Interviewer: What is the target, and where does the binder sit?

Designer: It is an SCP2 domain-containing protein from Actinomycetes, possibly just one domain of it. The site is a largely hydrophobic helical patch bordered by loops.

Interviewer: The target sequence is: MAMKFLSDEWCAAAMKAINDNPAVYRGFRDPKTFDHKMYFGLLDKPEVISYFTFEGGKVTEWTEEKIHGDGPFDFGLRATVDAFRQAAEGRVEGGKLLMGGLLKVTDGQISLAIQNAGAFNNFLLSFGQVDTDWDV

The starting minibinder, 67 residues long, is: MSELRKNVEKLIKTNDPSEAFRLAVAIVDSPDPKDYDYSKSQLAERLTSPQSDAQKEALRVALKHLQ

Computed backbone of the complex, before any changes:
Amino acid sequence: MAMKFLSDEWCAAAMKAINDNPAVYRGFRDPKTFDHKMYFGLLDKPEVISYFTFEGGKVTEWTEEKIHGDGPFDFGLRATVDAFRQAAEGRVEGGKLLMGGLLKVTDGQISLAIQNAGAFNNFLLSFGQVDTDWDV
Amino acid sequence: MSELRKNVEKLIKTNDPSEAFRLAVAIVDSPDPKDYDYSKSQLAERLTSPQSDAQKEALRVALKHLQ
């Protein structure tokens, strides 16, 4: 059964897909020192959000729970479901969506994604490996 | 002409968000210090009158990297 996008069940599957995708790890400028508190959420439904942790270039925790409190967040991204889906399905590169404003950096700096472009693009593409219910 | 300068000269002319992303990536990944002063001045000049939001963001990132 498909998992609701950004739900706890989905986050567990996505974390595995991302950590198992060597293109993500190799896409970081310096994965061994990539340690960050982050979130991804919807722009049009702000309550749909999940929080994750990178430690040494791997996602070690990802959940709907506010595991980072009110922040600070090193990077937070919000978009419509359609924008995330386009990236996940490889229809439009994540970088194009980012620079086009369809993926919005709502915490942190756009430079984190540009400096780690391979990781950013492949992080989003890894969503395509998850059996996702996009009707959230 | 250095790869840095080539990418900067393309970046200051682009209205395409995909191209802006790729050029910003190429500039921040460049190890070549050649044309650094020229590149910084061109990025700064265009940033005073950017042609699109995508170009503006890419210019800002590229300039910060060179500083």
């Amino acid at each position: 059964m498909a998992m609701k996008f950004l739900s706890d069940e989905w986050c567990a599957a996505a974390m595995k897909a991302i950590n198992d995708n060597p293109a993500v790890y190799r896409g970081f400028r310096d994965p061994k020192t990539f340690d960050h508190k982050m979130y991804f959420g919807l722009l049009d439904k702000p309550e749909v959000i999940s929080y994750f942790t990178f430690e040494g270039g791997k996602v070690t925790e990802w959940t709907e729970e506010k595991i980072h409190g009110d922040g600070p967040f090193d990077f937070g991204l919000r978009a419509t479901v359609d924008a995330f889906r386009q990236a996940a399905e490889g229809r439009v590169e994540g970088g194009k969506l980012l620079m086009g404003g369809l993926l919005k950096v709502t915490d942190g700096q756009i430079s984190l994604a540009i400096q780690n472009a391979g990781a950013f693009n492949n992080f989003l593409l890894s969503f395509g490996q998850v059996d996702t219910d996009w009707d959230v | 002409m250095s790869e840095l300068r080539k990418n900067v000269e393309k970046l200051i002319k682009t209205n395409d968000p995909s191209e802006a992303f790729r050029l910003a990536v190429a500039i921040v990944d460049s190890p070549d210090p050649k044309d650094y002063d020229y590149s910084k001045s061109q990025l700064a000049e265009r940033l005073t009158s950017p042609q699109s939001d995508a170009q503006k963001e890419a210019l800002r990132v590229a300039l910060k990297h060179l500083q």

How do they meet?

Designer: All structures and binding effects here come from a computer model's assessment of the interface, not from measurement. On binder helix 2, F21 lies against target G95, M99, I114 and A117, while D29 forms a salt bridge with target R29. Helix 4 adds contacts through A54, E57 and V61. Each round alters the template, meaning the best design so far.

Interviewer: What comes of the first substitutions, F21L/V25S/V28A/D29S?

Designer: Predicted affinity falls sharply, and no reliable pose emerges. Helix 2 gives up hydrophobic bulk facing target I114 and A117, along with the charge that pairs with target R29. Any of these losses could matter.

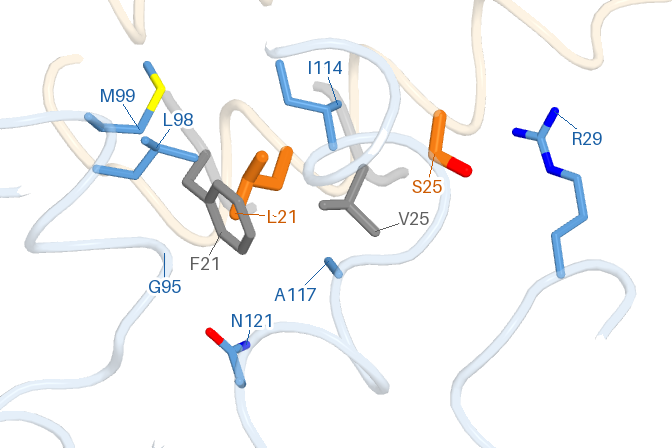
F21L and V25S are shown near target G95, M99, I114 and A117, with old side chains gray, new ones orange and target residues blue. These views use one predicted model apiece and draw its polar contacts as dashes; the text follows the consensus of the predictions, so the two can differ.

Interviewer: What about M1P/K6R/A54S/Q55S?

Designer: It ranks far worse, with the binder's placement uncertain. Of these positions, only A54 touches the target steadily, at target M99. Serine makes that spot more polar, but the contacts cannot single out a cause.

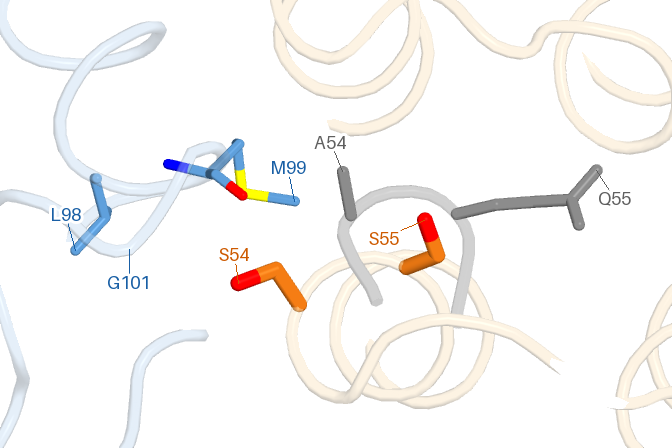
A54S and Q55S are overlaid on the template's pose near target L98, M99 and G101.

Interviewer: And F21I alone?

Designer: Predicted affinity drops steeply, leaving no convincing complex. Isoleucine is still hydrophobic, but its short, branched shape probably cannot cover the surface from target G95 to A117 as the flat ring does.

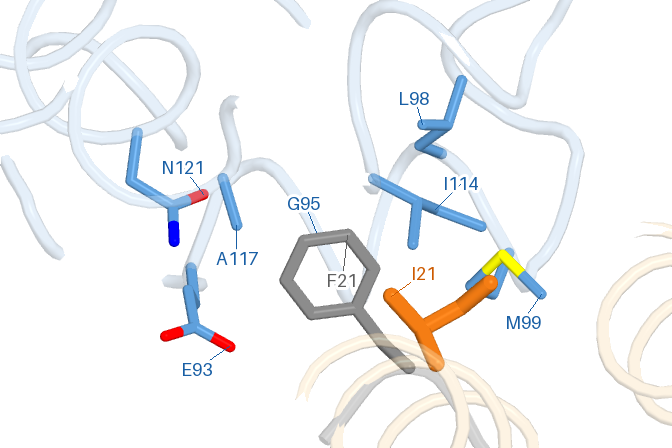
F21I is overlaid on the template's pose among target G95, M99, I114 and A117.

Interviewer: How does F21N/V25N/A54M/V61A fare?

Designer: Far worse, with no dependable pose. Polar asparagines replace side chains facing target A117, position 54 grows beside target M99, and position 61 shrinks beside target I114. Burying amides without hydrogen-bond partners is costly, which may contribute.

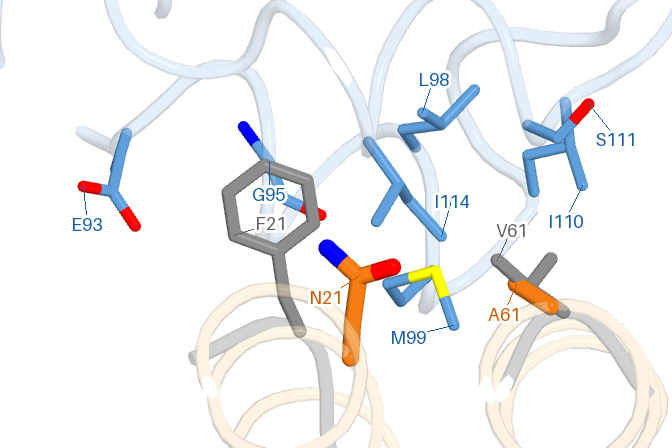
F21N and V61A are superimposed on the template's pose near target M99, S111 and I114.

Interviewer: What does V25L/V28D/D29K/E57R do?

Designer: It lowers predicted affinity greatly, and the binder finds no clear position. Aspartate puts a charge where V28 meets target I114, and lysine could repel target R29. Both are plausible causes, and the effects of V25L and E57R cannot be separated from them.

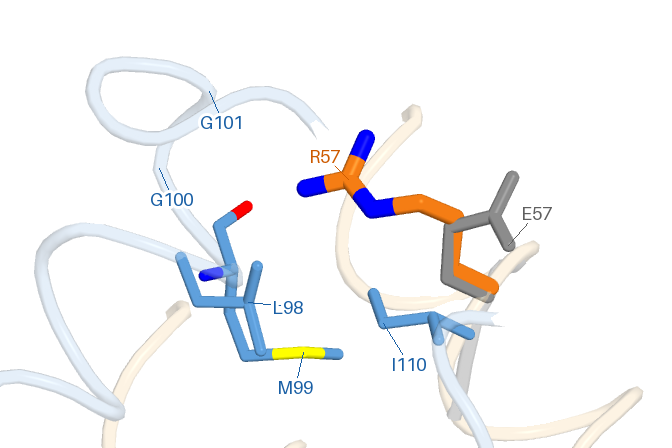
E57R is overlaid on the template's pose near target L98, M99 and I110.

Interviewer: And F21L by itself?

Designer: That ranks far worse, again without a trustworthy pose. Leucine suits a helix better than isoleucine does, so the shared problem is probably the loss of the broad ring against target M99 and I114.

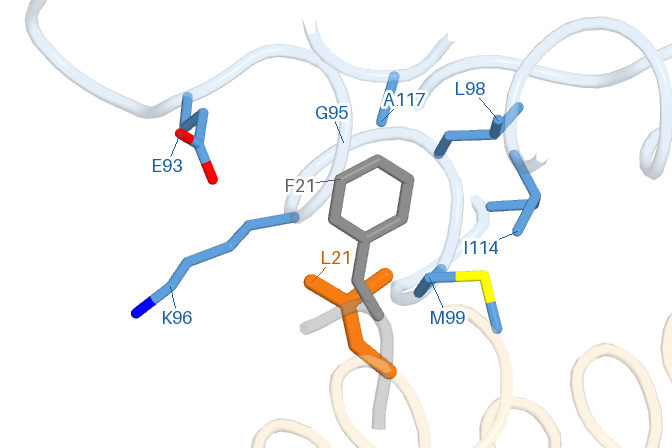
F21L appears with target G95, M99, I114 and A117.

Interviewer: What happens with F21H/V61M?

Designer: Predicted affinity falls a long way, and the binding mode is unresolved. Histidine keeps a ring, but a smaller, more polar one, while methionine lengthens the side chain facing target S111 and I114. Either could disturb the fit.

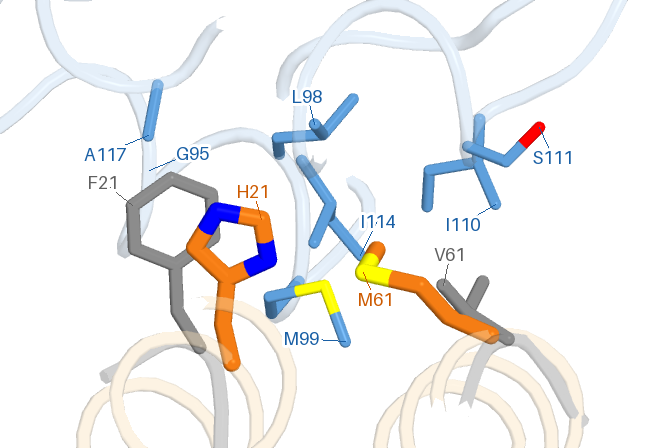
F21H and V61M are superimposed on the template's pose near target M99, S111 and I114.

Interviewer: What about A24L?

Designer: Predicted affinity rises, and this becomes the template. Alanine on helix 2 touches only target I114, whereas leucine also reaches target M99, probably filling space between those hydrophobic side chains. Elsewhere, P17 gains target K96 as S18 loses it, V61 shifts from target I114 to I110, and A54 eases off target M99.

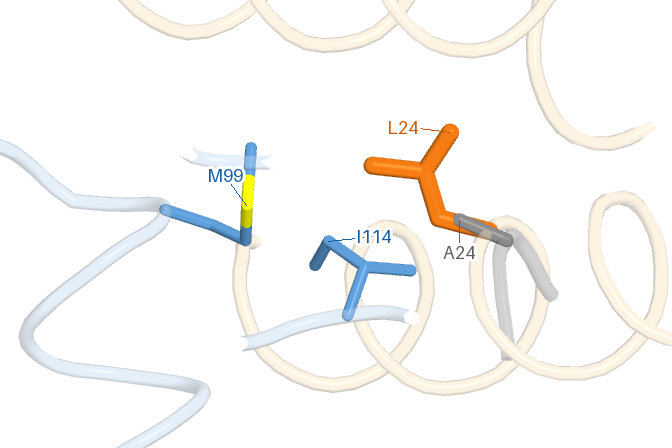
A24L is shown with target M99 and I114.

Interviewer: Where does P17N/S18Y/L24I/V61K land?

Designer: Far below the template, with no credible pose. Polar groups replace P17, which rests on target K96, M99 and G100, and V61, which meets target I110 and S111. That may spoil both contacts, though the bulky tyrosine or the branching at 24 could also contribute.

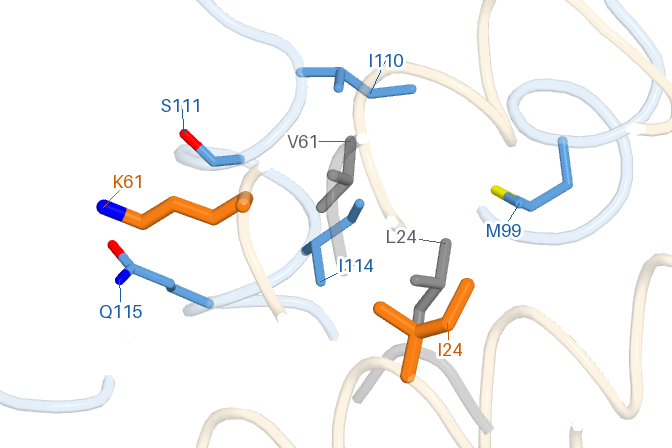
V61K and L24I appear near target M99, I110, S111 and I114.

Interviewer: And A58L?

Designer: It ranks far worse and cannot be placed reliably. A58 on helix 4 only grazes target M99, so little direct contact is at stake. There may simply be no room for leucine.

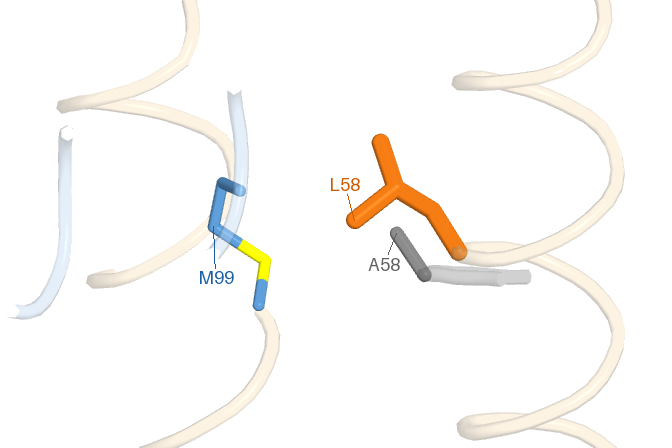
A58L is shown beside target M99.

Interviewer: How about E57K?

Designer: It ranks better and is carried forward. Glutamate only leans on target I110. Lysine keeps that contact, adds target M99 and hydrogen-bonds to the backbone of target L98, although V28 loses its backbone hydrogen bond to target R29. A long hydrocarbon stem ending in a donor seems to suit this mix of greasy side chains and backbone carbonyls.

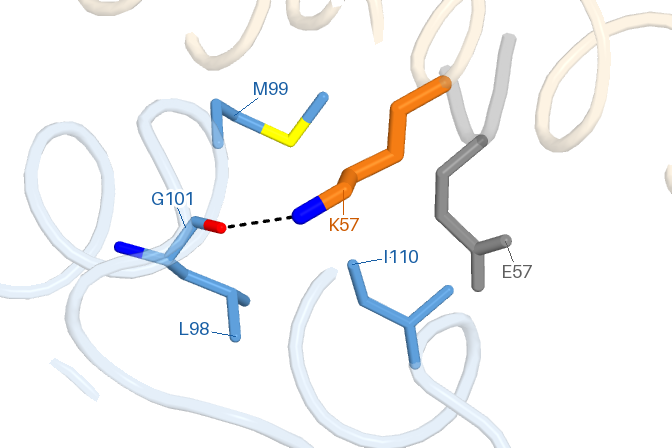
E57K appears with target L98, M99 and I110.

Interviewer: What follows from N15D/K40R/Q42K/K64S?

Designer: Predicted affinity falls, so the template stays. K64 hydrogen-bonds to target Q109, and the short serine loses that link, while A54 regains target M99. The other substituted positions have no stable target contact, making K64S the likeliest cause, though it is not isolated.

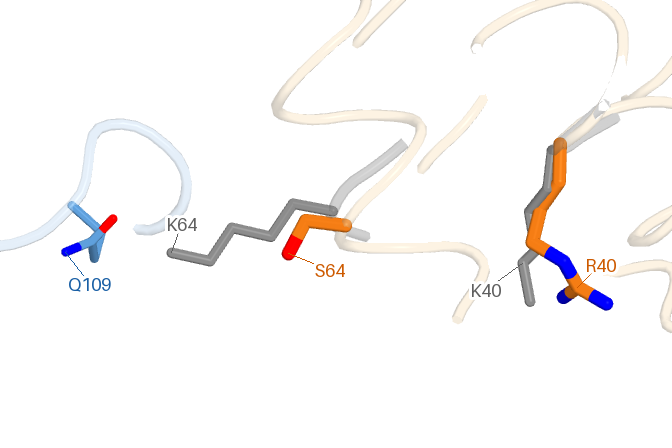
K64S and K40R are shown with target Q109.

Interviewer: And S18G/A54S?

Designer: The pair ranks better and joins the template. A54 only brushes target M99, but serine's hydroxyl hydrogen-bonds to that residue's backbone. Glycine at 18 gives up most of the contact with target K96. The new bond is a plausible explanation, but neither substitution is tested alone, and A54S also features in the far worse second round, in different company.

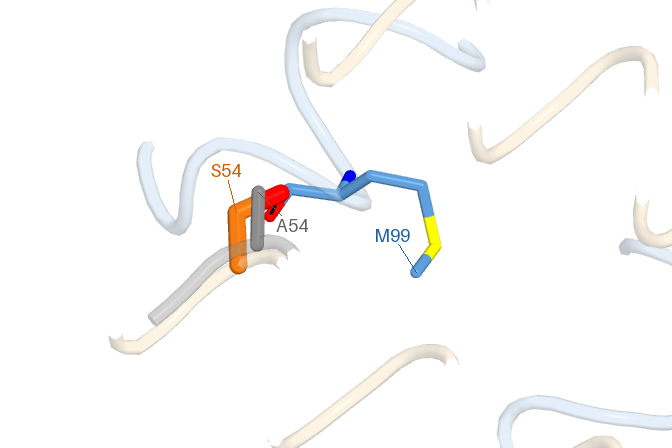
A54S appears beside target M99.

Interviewer: What does A26G/D53E/K57R/A58G bring?

Designer: A rise in predicted affinity, and all four are kept. Arginine preserves lysine's contacts with target M99 and I110, while its hydrogen bond goes to the backbone of target M99 instead of L98. G58 still only skims target M99, and positions 26 and 53 make no lasting contact. The contacts do not clearly explain the gain.

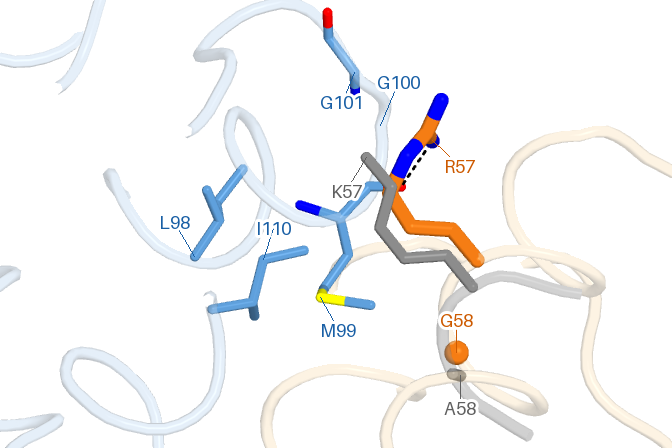
K57R and A58G are shown near target L98, M99 and I110.

Interviewer: How does P17D/L24V/V25Y/R57M compare?

Designer: It ranks far worse, with no settled pose. P17, L24 and R57 all touch target M99, and their replacements respectively add charge, shorten the reach and remove a donor. Tyrosine also adds bulk near target I114 and A117, so the damage may be shared.

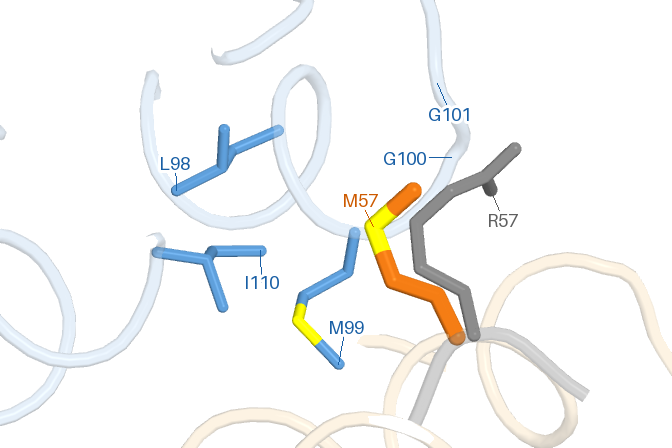
R57M appears near target L98, M99 and I110.

Interviewer: What about F21L on this template?

Designer: Predicted affinity falls heavily. Leucine keeps the contact with target G95 but loses target M99, I114 and A117. That supports the idea that the ring's breadth is what spans this patch.

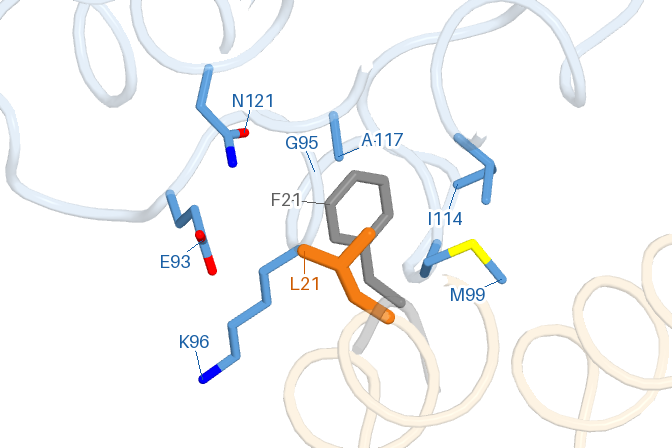
F21L is shown among target G95, M99, I114 and A117.

Interviewer: And D29E?

Designer: The ranking is essentially unchanged, and the template keeps aspartate. The longer glutamate has the same charge but loses the salt bridge to target R29, suggesting that this bridge contributes little here.

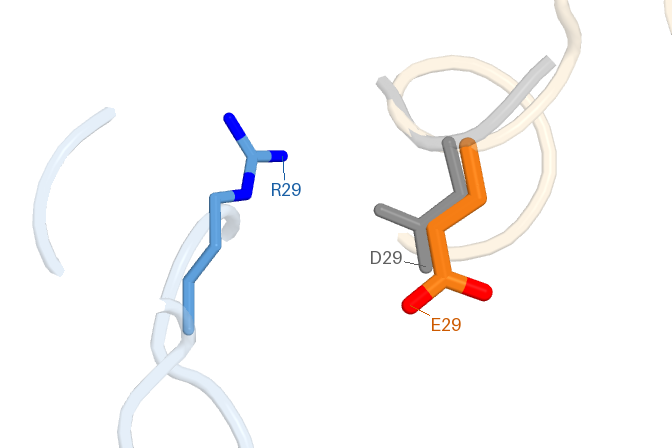
Binder substitution D29E appears with target R29.

Interviewer: What does V61M do alone?

Designer: It ranks far worse. Valine touches target I110, and methionine reaches target M99 as well, but R57 loses its contact with target I110. The longer side chain may be crowding its neighbor on helix 4.

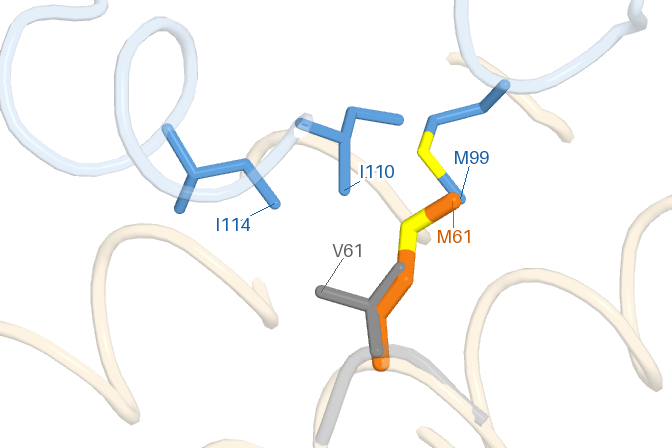
V61M is shown with target M99, I110 and I114.

Interviewer: And D16Q/F21I/L24P/R57Q?

Designer: Predicted affinity plunges, and the complex is left uncertain. F21I is already damaging alone in the starting design, proline probably distorts helix 2, and glutamine may not reach the backbone of target M99. D16 has only a glancing contact with target K96 to lose.

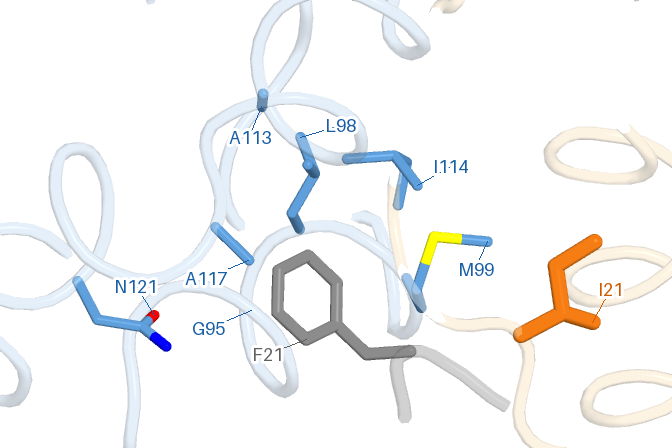
F21I is overlaid on the template's pose near target G95, M99, I114 and A117.

Interviewer: Which design ranks best overall?

Designer: The one carrying S18G/A24L/A26G/D53E/A54S/E57R/A58G. It ranks far better than the start, and its interface is predicted with confidence.

Its sequence is: MSELRKNVEKLIKTNDPGEAFRLLVGIVDSPDPKDYDYSKSQLAERLTSPQSESQKRGLRVALKHLQ

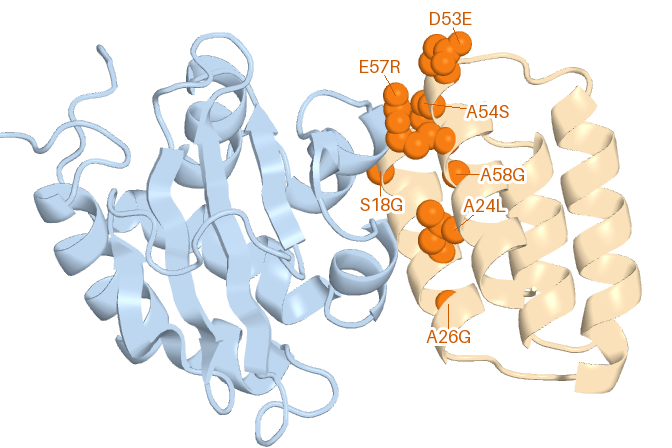
The whole final complex has the target in pale blue and the binder in pale orange, with side chains that differ from the start as orange spheres.

Interviewer: So what does this target want from a binder?

Designer: The predictions favor closely fitted hydrophobic cover over target M99 and I114, supplied by phenylalanine at binder position 21 and leucine at 24, with P17 and V28 on either side. On helix 4, they favor a long, positively charged donor at 57 that lies along target I110 and reaches the target backbone, next to a compact valine at 61. Hydrogen bonds from S54 to the backbone of target M99 and from K64 to target Q109 also appear useful, though neither is isolated. Either acidic residue serves at binder position 29.

They disfavor swapping the ring at 21 for leucine or isoleucine, and adding bulk at 58 or 61. Less certainly, since those substitutions come in groups, they disfavor polar or charged side chains at the hydrophobic contacts, and a proline in the middle of helix 2.